Student: The target is an acyl carrier protein from Bacillaceae: MDKVFIKIINTYLQEELCFDTKDTDLKELGLDSLASIELLLELEEMYDITFPDELLTEDTFSSGSNLWGVLNNLKENSEAS

The starting binder is a nanobody: QVQLQESGGGSVQAGGSLTLSCAASGYTYSLRATGWFRQAPGKENEGVAAIALRSGMTSYADSVKGRFTISRDNAKDTVYLRMNSLKPEDTAIYYCASRRYDRDRPNGPYYWGQGTQVTVSS

The two are predicted to dock like this:
Amino acid sequence: MDKVFIKIINTYLQEELCFDTKDTDLKELGLDSLASIELLLELEEMYDITFPDELLTEDTFSSGSNLWGVLNNLKENSEAS
Amino acid sequence: QVQLQESGGGSVQAGGSLTLSCAASGYTYSLRATGWFRQAPGKENEGVAAIALRSGMTSYADSVKGRFTISRDNAKDTVYLRMNSLKPEDTAIYYCASRRYDRDRPNGPYYWGQGTQVTVSS
């Protein structure tokens, strides 16, 4: 899990994402509906990717590890990175 | 400056429907997302739904999924919350919120509307 990703996501949470909480539901860490949208928009800009609607599921936000996994797959498939 | 104004609140019986509007004015092109929050008496502010203004990407709180639909009309700088199958526990003051995107500091303060009351009686 990238240090830049951890820094960005922690600006949208009320409890810290770290190795101890990497599998905790992001809503339990304080990610609300607006913060989740803003987080995705910031990640899209930072990593030069686009989240397709079909990947924006409840499972995607079920942990920081899951969100990172989805983002990392999009990075590798873009070929631009 | 950006100003947000909610409208469309009112009283309905359980099972009823309402549609809220959040009209934005001022420097609106700097906004990237708008969300709806609600606060019932004696409770904390709760996020309800949000939408990315450009793409239409949405997010909903579990308590409203399947009942509420957020949408936007960018030509009118307005975001809508269509609320169906209303329950007494949906009674709250509803606020819309948004903030300017700043690449250096994306987590600046939110602009908030004045709030609109929704009351759902059994």

Where does it sit?

Tutor: On a mostly helical surface, where the target's hydrophobic L34, I37, L41 and L56 lie beside acidic E38, E42 and E45. Numbering runs sequentially along each chain, without an antibody scheme. All structures and binding changes here are computed predictions, not measurements.

Student: The first trial is S59→F/R103→N. In the binder's CDR2, S59 touches target S33 and I37 and hydrogen-bonds to S36; in CDR3, R103 grazes target E45. How would you characterise the effect?

Tutor: Favourable: predicted binding improves, making this the current lead. F59 trades the hydrogen bond for a broader footprint, reaching target L56, T57, E58 and F61, while N103 has no steady contact. Covering that hydrophobic patch probably helps, though the swaps aren't separated.

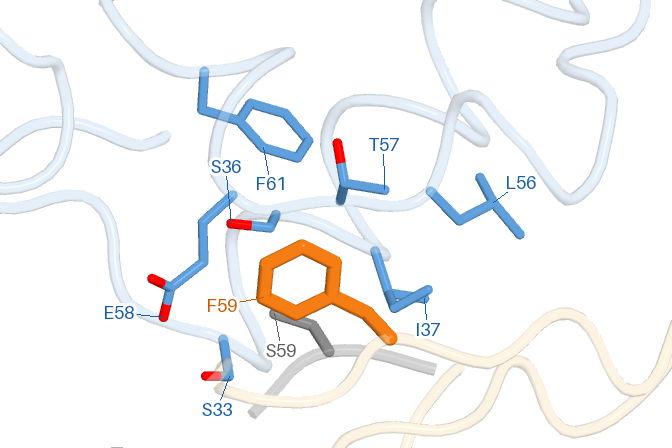
S59→F beside target S33, I37, L56 and F61, with the old side chain gray, the new orange and target residues blue. Each close-up shows one of several predicted models, with close polar atoms joined by dashes; only those that persist from model to model count as bonds in the text.

Student: Can I order G35→K/T58→V/Y101→F without losing binding? G35 in CDR1 brushes target L34, T58 brushes I37 and L56, and Y101 hydrogen-bonds to Y12 and E38.

Tutor: No, predicted binding drops sharply, with no reliable placement of the binder. Phenylalanine lacks the hydrogen-bonding hydroxyl, and lysine may not fit glycine's space, but the cause is uncertain.

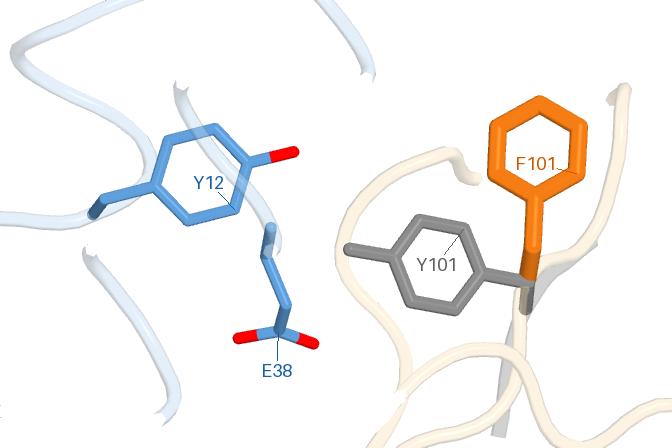
Y101→F, laid onto the earlier pose, beside target Y12 and E38.

Student: Will T34→I/M57→P/F59→T engage the target more strongly? Binder T34 skims target L34, M57 lies against I37, L40, L41 and L56, and F59 covers its patch.

Tutor: No, much less strongly, by prediction. P57 loses target I37 and L41, and T59 keeps only I37 and a hydrogen bond to S33's backbone. The shorter side chains probably leave hydrophobic surface uncovered.

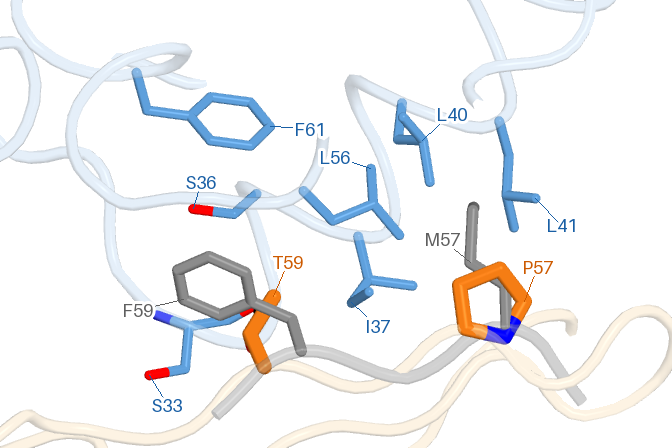
F59→T and M57→P near target I37, L40, L41 and L56.

Student: What is the effect of R99→L/R105→F? These CDR3 arginines form salt bridges with target E38 and E42 respectively, and R105 hydrogen-bonds to T11.

Tutor: Very unfavourable in the prediction. L99 merely rests against E38, and F105 has no steady partner. Hydrophobic side chains seem poor replacements for positive charges facing glutamates.

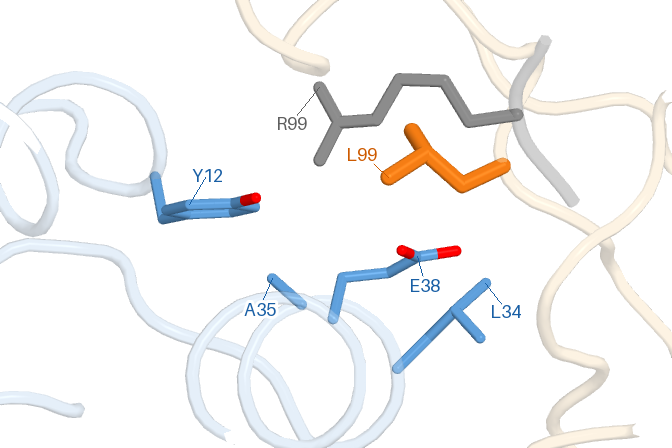
R99→L near target Y12, L34, A35 and E38.

Student: Is S55→V/F59→W/Y110→Q safe to order? S55 grazes target L41, F59 spans I37, L56 and F61, and Y110 touches L34 and hydrogen-bonds to D32.

Tutor: No, binding is expected to fall steeply, and the modelled arrangement is unreliable. Tryptophan may be too bulky, or Y110's ring may be missed.

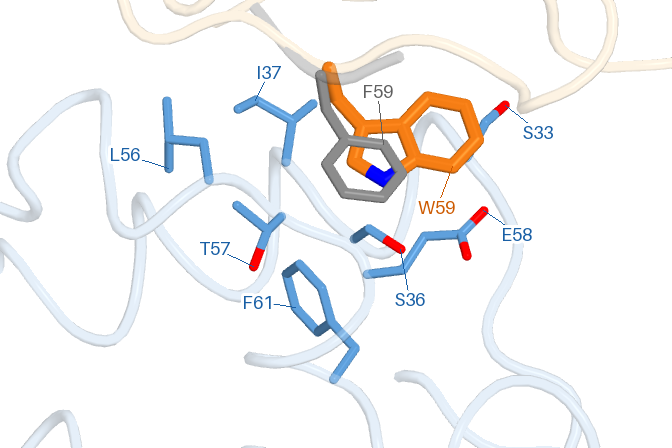
F59→W near target I37, L56 and F61.

Student: Does T34→M/G56→D/F59→T strengthen the grip? Binder T34 skims target L34, G56 has no steady contact, and F59 is on its patch.

Tutor: No, the predicted grip weakens. M34 and D56 gain no contacts, and T59 again loses target L56 and F61, the likeliest cause.

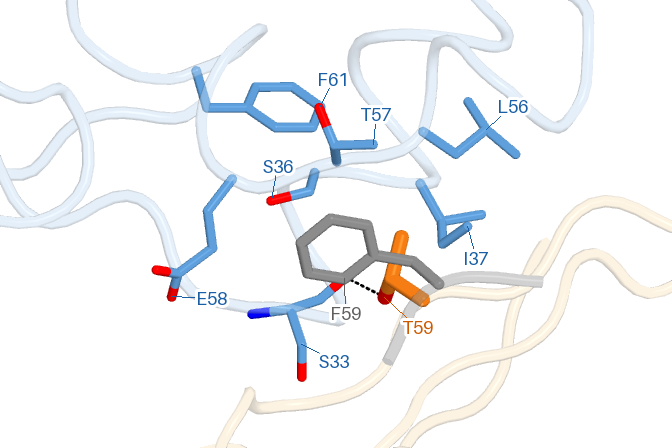
F59→T near target S33, I37, L56 and F61.

Student: How would you describe A50→E/P106→Y? A50 in CDR2 meets target S33 and I37, and P106 in CDR3 meets T11 and Y12.

Tutor: Strongly unfavourable: predicted binding suffers, and no dependable pose emerges. Burying a charge beside I37 could be costly, as could replacing a compact, loop-stiffening proline.

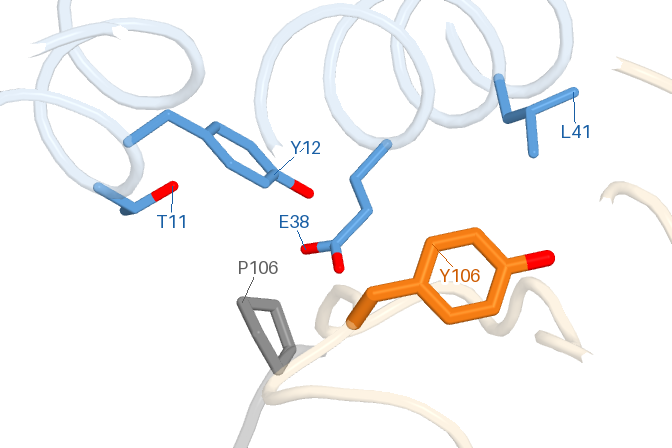
P106→Y near target T11, Y12, E38 and L41.

Student: Could I order I51→M/S55→L without worry? Both are in CDR2, lightly touching target I37 and L41 respectively.

Tutor: No, predicted binding drops. Both remain peripheral, with L55 also grazing target E44. Meanwhile binder M57 loses L41 and F59 loses S36, suggesting that the loop sits less snugly.

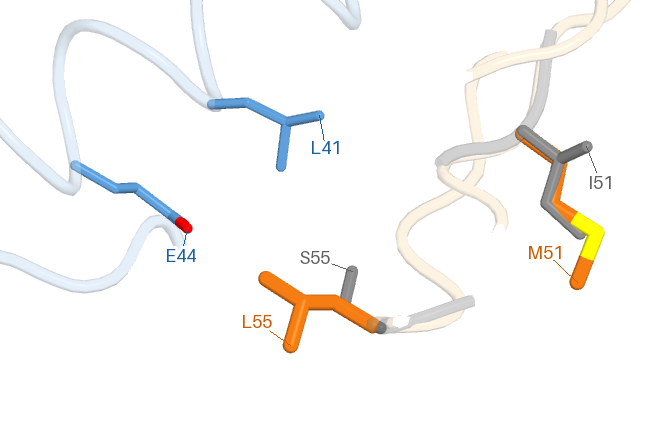
S55→L and I51→M with target L41 and E44.

Student: Will F59→S/P106→Q bind more strongly? F59 reaches target L56 and F61, while P106 rests on T11 and Y12.

Tutor: No, far less strongly in the prediction. S59 recovers its hydrogen bond to target S36 but gives up L56 and F61, and Q106 has no steady contact. Restored salt bridges from binder D62 and K65 apparently cannot make up for the lost packing.

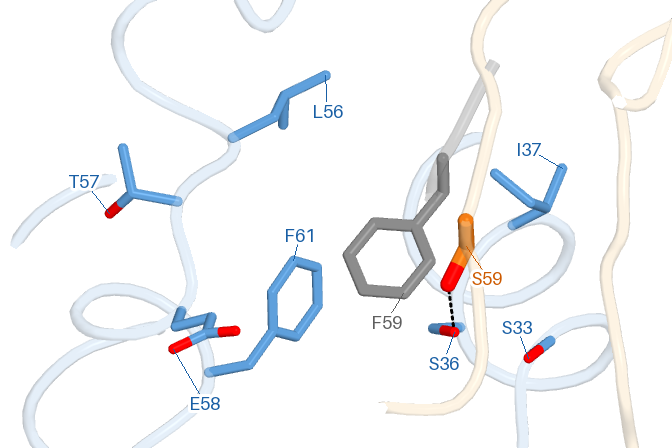
F59→S near target S36, I37, L56 and F61.

Student: Characterise T58→F/F59→H/R99→T. Binder T58 brushes target I37 and L56, F59 covers the patch, and R99 pairs with E38.

Tutor: Predicted binding suffers badly. F58 stays marginal, H59 hydrogen-bonds to target S33 but loses L56, and T99 exchanges the salt bridge for a hydrogen bond. Binder R32 now pairs with E38, but the reduced hydrophobic cover and loss of R99 may outweigh that.

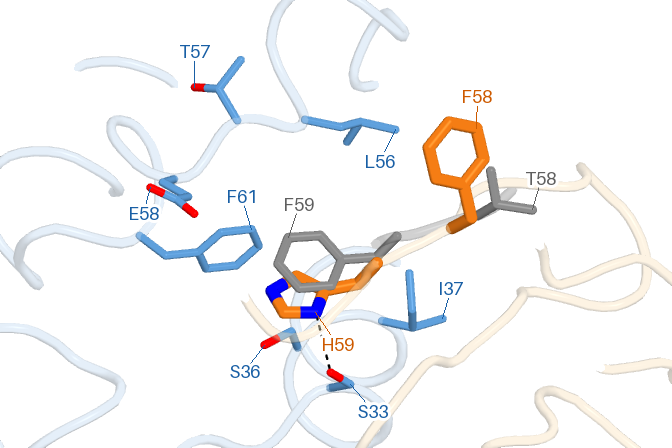
F59→H and T58→F near target S33, I37, L56 and F61.

Student: Can I order I51→H/F59→M and keep binding? I51 just reaches target I37, and F59 spreads from S33 to F61.

Tutor: No, a large drop is predicted. M59 keeps target S33, I37, L56 and F61, so its contacts hardly explain the size of the loss. H51 still only grazes I37, but this position usually faces a nanobody's core, which histidine might disturb.

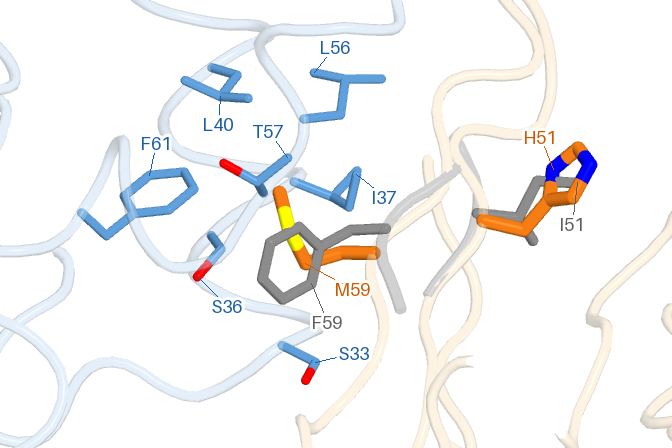
F59→M and I51→H near target I37, L56 and F61.

Student: Will G35→N/S98→L tighten the interaction? Both binder residues only skim target L34.

Tutor: No, it is predicted to be much weaker, with no trustworthy pose. There may be little room for larger side chains near L34.

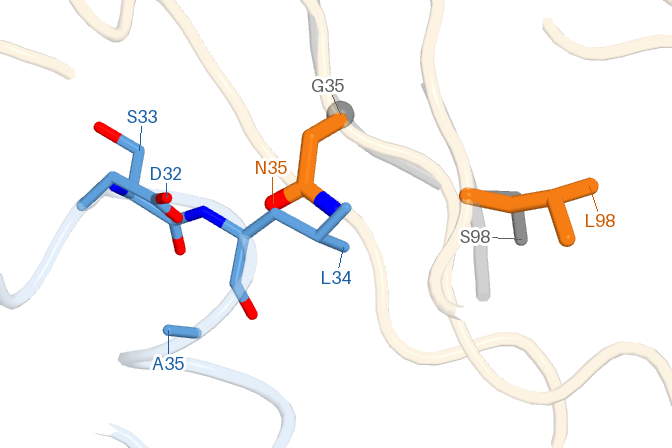
G35→N and S98→L, laid onto the earlier pose, near target D32, S33, L34 and A35.

Student: What effect does A50→P/T58→R/F59→L have? A50 touches target S33 and I37, T58 brushes I37 and L56, and F59 covers the patch.

Tutor: A favourable one: predicted binding improves, and this becomes the current lead. P50 adds target L34, L59 keeps I37, L56, T57 and F61, and R58 stays marginal. Binder F37 gains S33 and M57 gains E44, although Y101 loses its hydrogen bond to E38. A closer hydrophobic fit is plausible, but no single swap can take the credit.

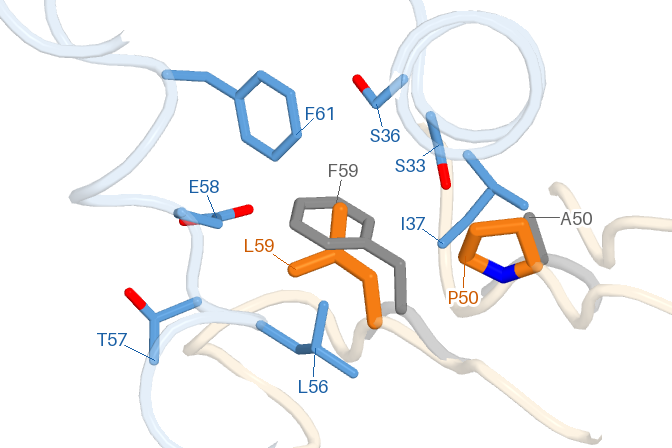
F59→L and A50→P near target S33, I37, L56 and F61.

Student: Is L59→E/Y101→G a safe order? L59 sits against target I37, L56, T57 and F61, and Y101 against E38.

Tutor: No, predicted binding falls sharply. E59 keeps only a hydrogen bond to target S36, G101 has no steady contact, and binder R105's salt bridge disappears. A carboxylate probably suits this hydrophobic patch poorly, especially near target E58.

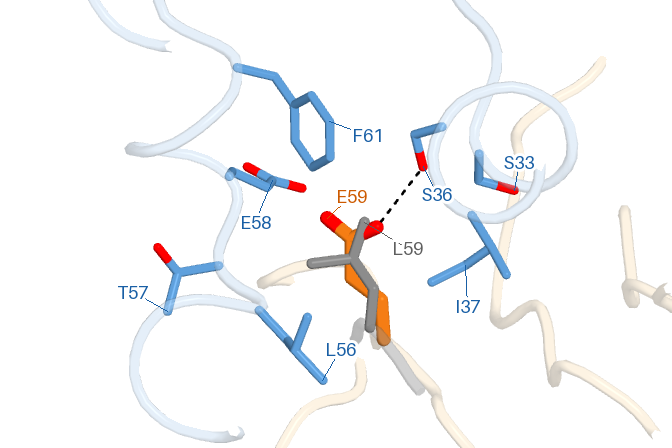
L59→E near target S36, I37, E58 and F61.

Student: Will R99→N/D104→K/R105→H engage more strongly? The arginines pair with target E38 and E42, while binder D104 lies near the like-charged E45.

Tutor: No, far less strongly, as modelled. N99 hydrogen-bonds to E38, but neither K104 nor H105 finds a steady partner. Removing the repulsion seems too little to offset the lost salt bridges.

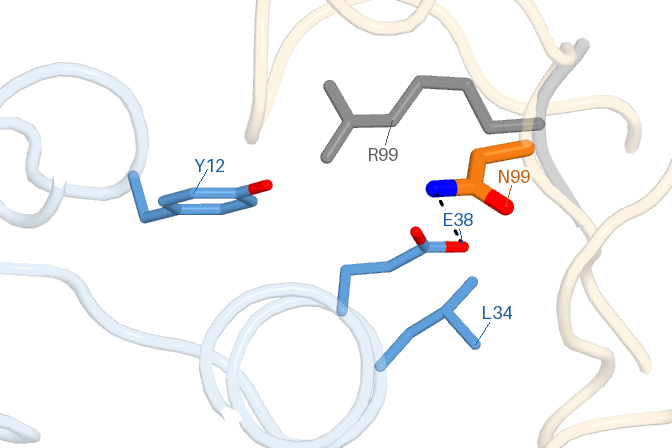
R99→N near target Y12, L34 and E38.

Student: How about the effect of R58→Y/L59→V/D104→E? R58 brushes target I37 and L56, L59 occupies the patch, and D104 is near E45.

Tutor: Unfavourable: predicted binding declines. Y58 and V59 keep the same partners, and E104 has none that persists, so the contacts don't explain it. Valine may simply fill the space less well.

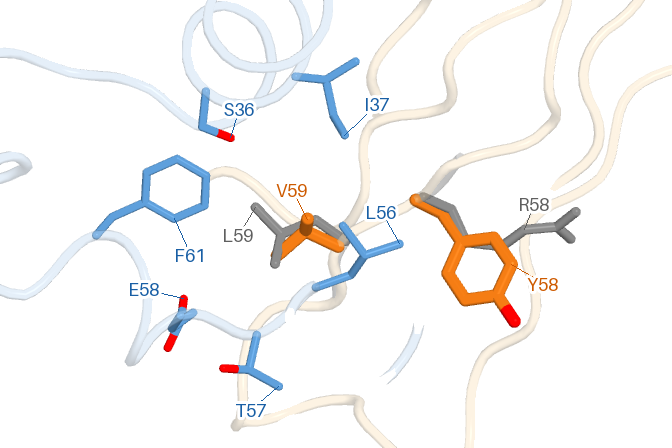
L59→V and R58→Y near target I37, L56, T57 and F61.

Student: Can I order A33→I/A52→Y/R99→Q without concern? Binder A33 grazes target L34, I37 and E38, A52 touches L41, and R99 pairs with E38.

Tutor: No, predicted binding drops steeply, and the binder's position is uncertain. Enlarging the alanines may crowd the helix, and glutamine cannot form the salt bridge.

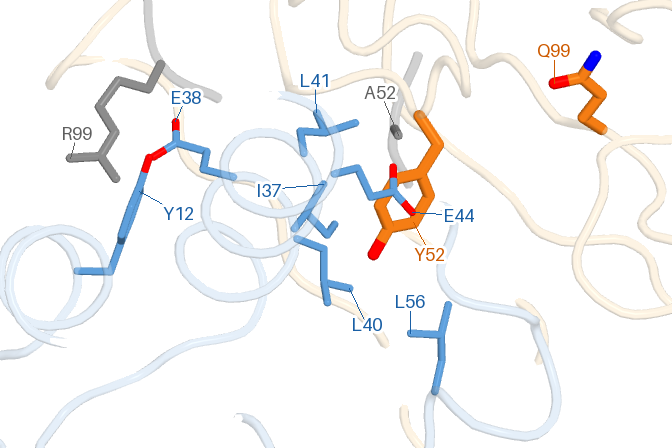
A52→Y and R99→Q near target I37, E38 and L41.

Student: Which design is best overall?

Tutor: The one carrying A50→P/T58→R/S59→L/R103→N. Its predicted binding is far better than the start's, with a confidently modelled interface: QVQLQESGGGSVQAGGSLTLSCAASGYTYSLRATGWFRQAPGKENEGVAPIALRSGMRLYADSVKGRFTISRDNAKDTVYLRMNSLKPEDTAIYYCASRRYDNDRPNGPYYWGQGTQVTVSS

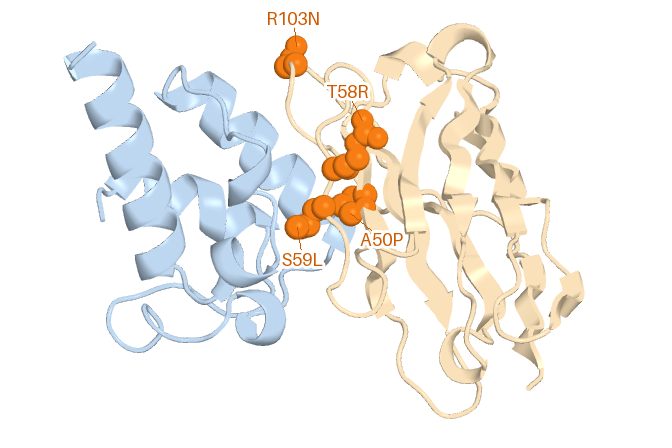
The final complex, with the target pale blue, the binder pale orange and side chains that differ from the start as orange spheres.

Student: So what does this target want from a binder?

Tutor: The predictions favour hydrophobic cover with positive charge alongside. Binder position 59 does best with leucine or phenylalanine against target I37, L56 and F61, though hydrophobicity alone is no guarantee. M57 spans the target's I37, L40 and L41, compact P50 and A52 fit against the helix, and aromatic F37 and Y110 cover D32 and L34. In CDR3, the predictions favour keeping R99 and R105 opposite target E38 and E42, with Y101 against E38 and P106 against Y12.

They argue against polar or acidic residues at binder position 59, replacing those arginines, adding charge at 50, or enlarging A33, G35, A52 and S98. Since the swaps come in groups, each single-position preference remains an inference.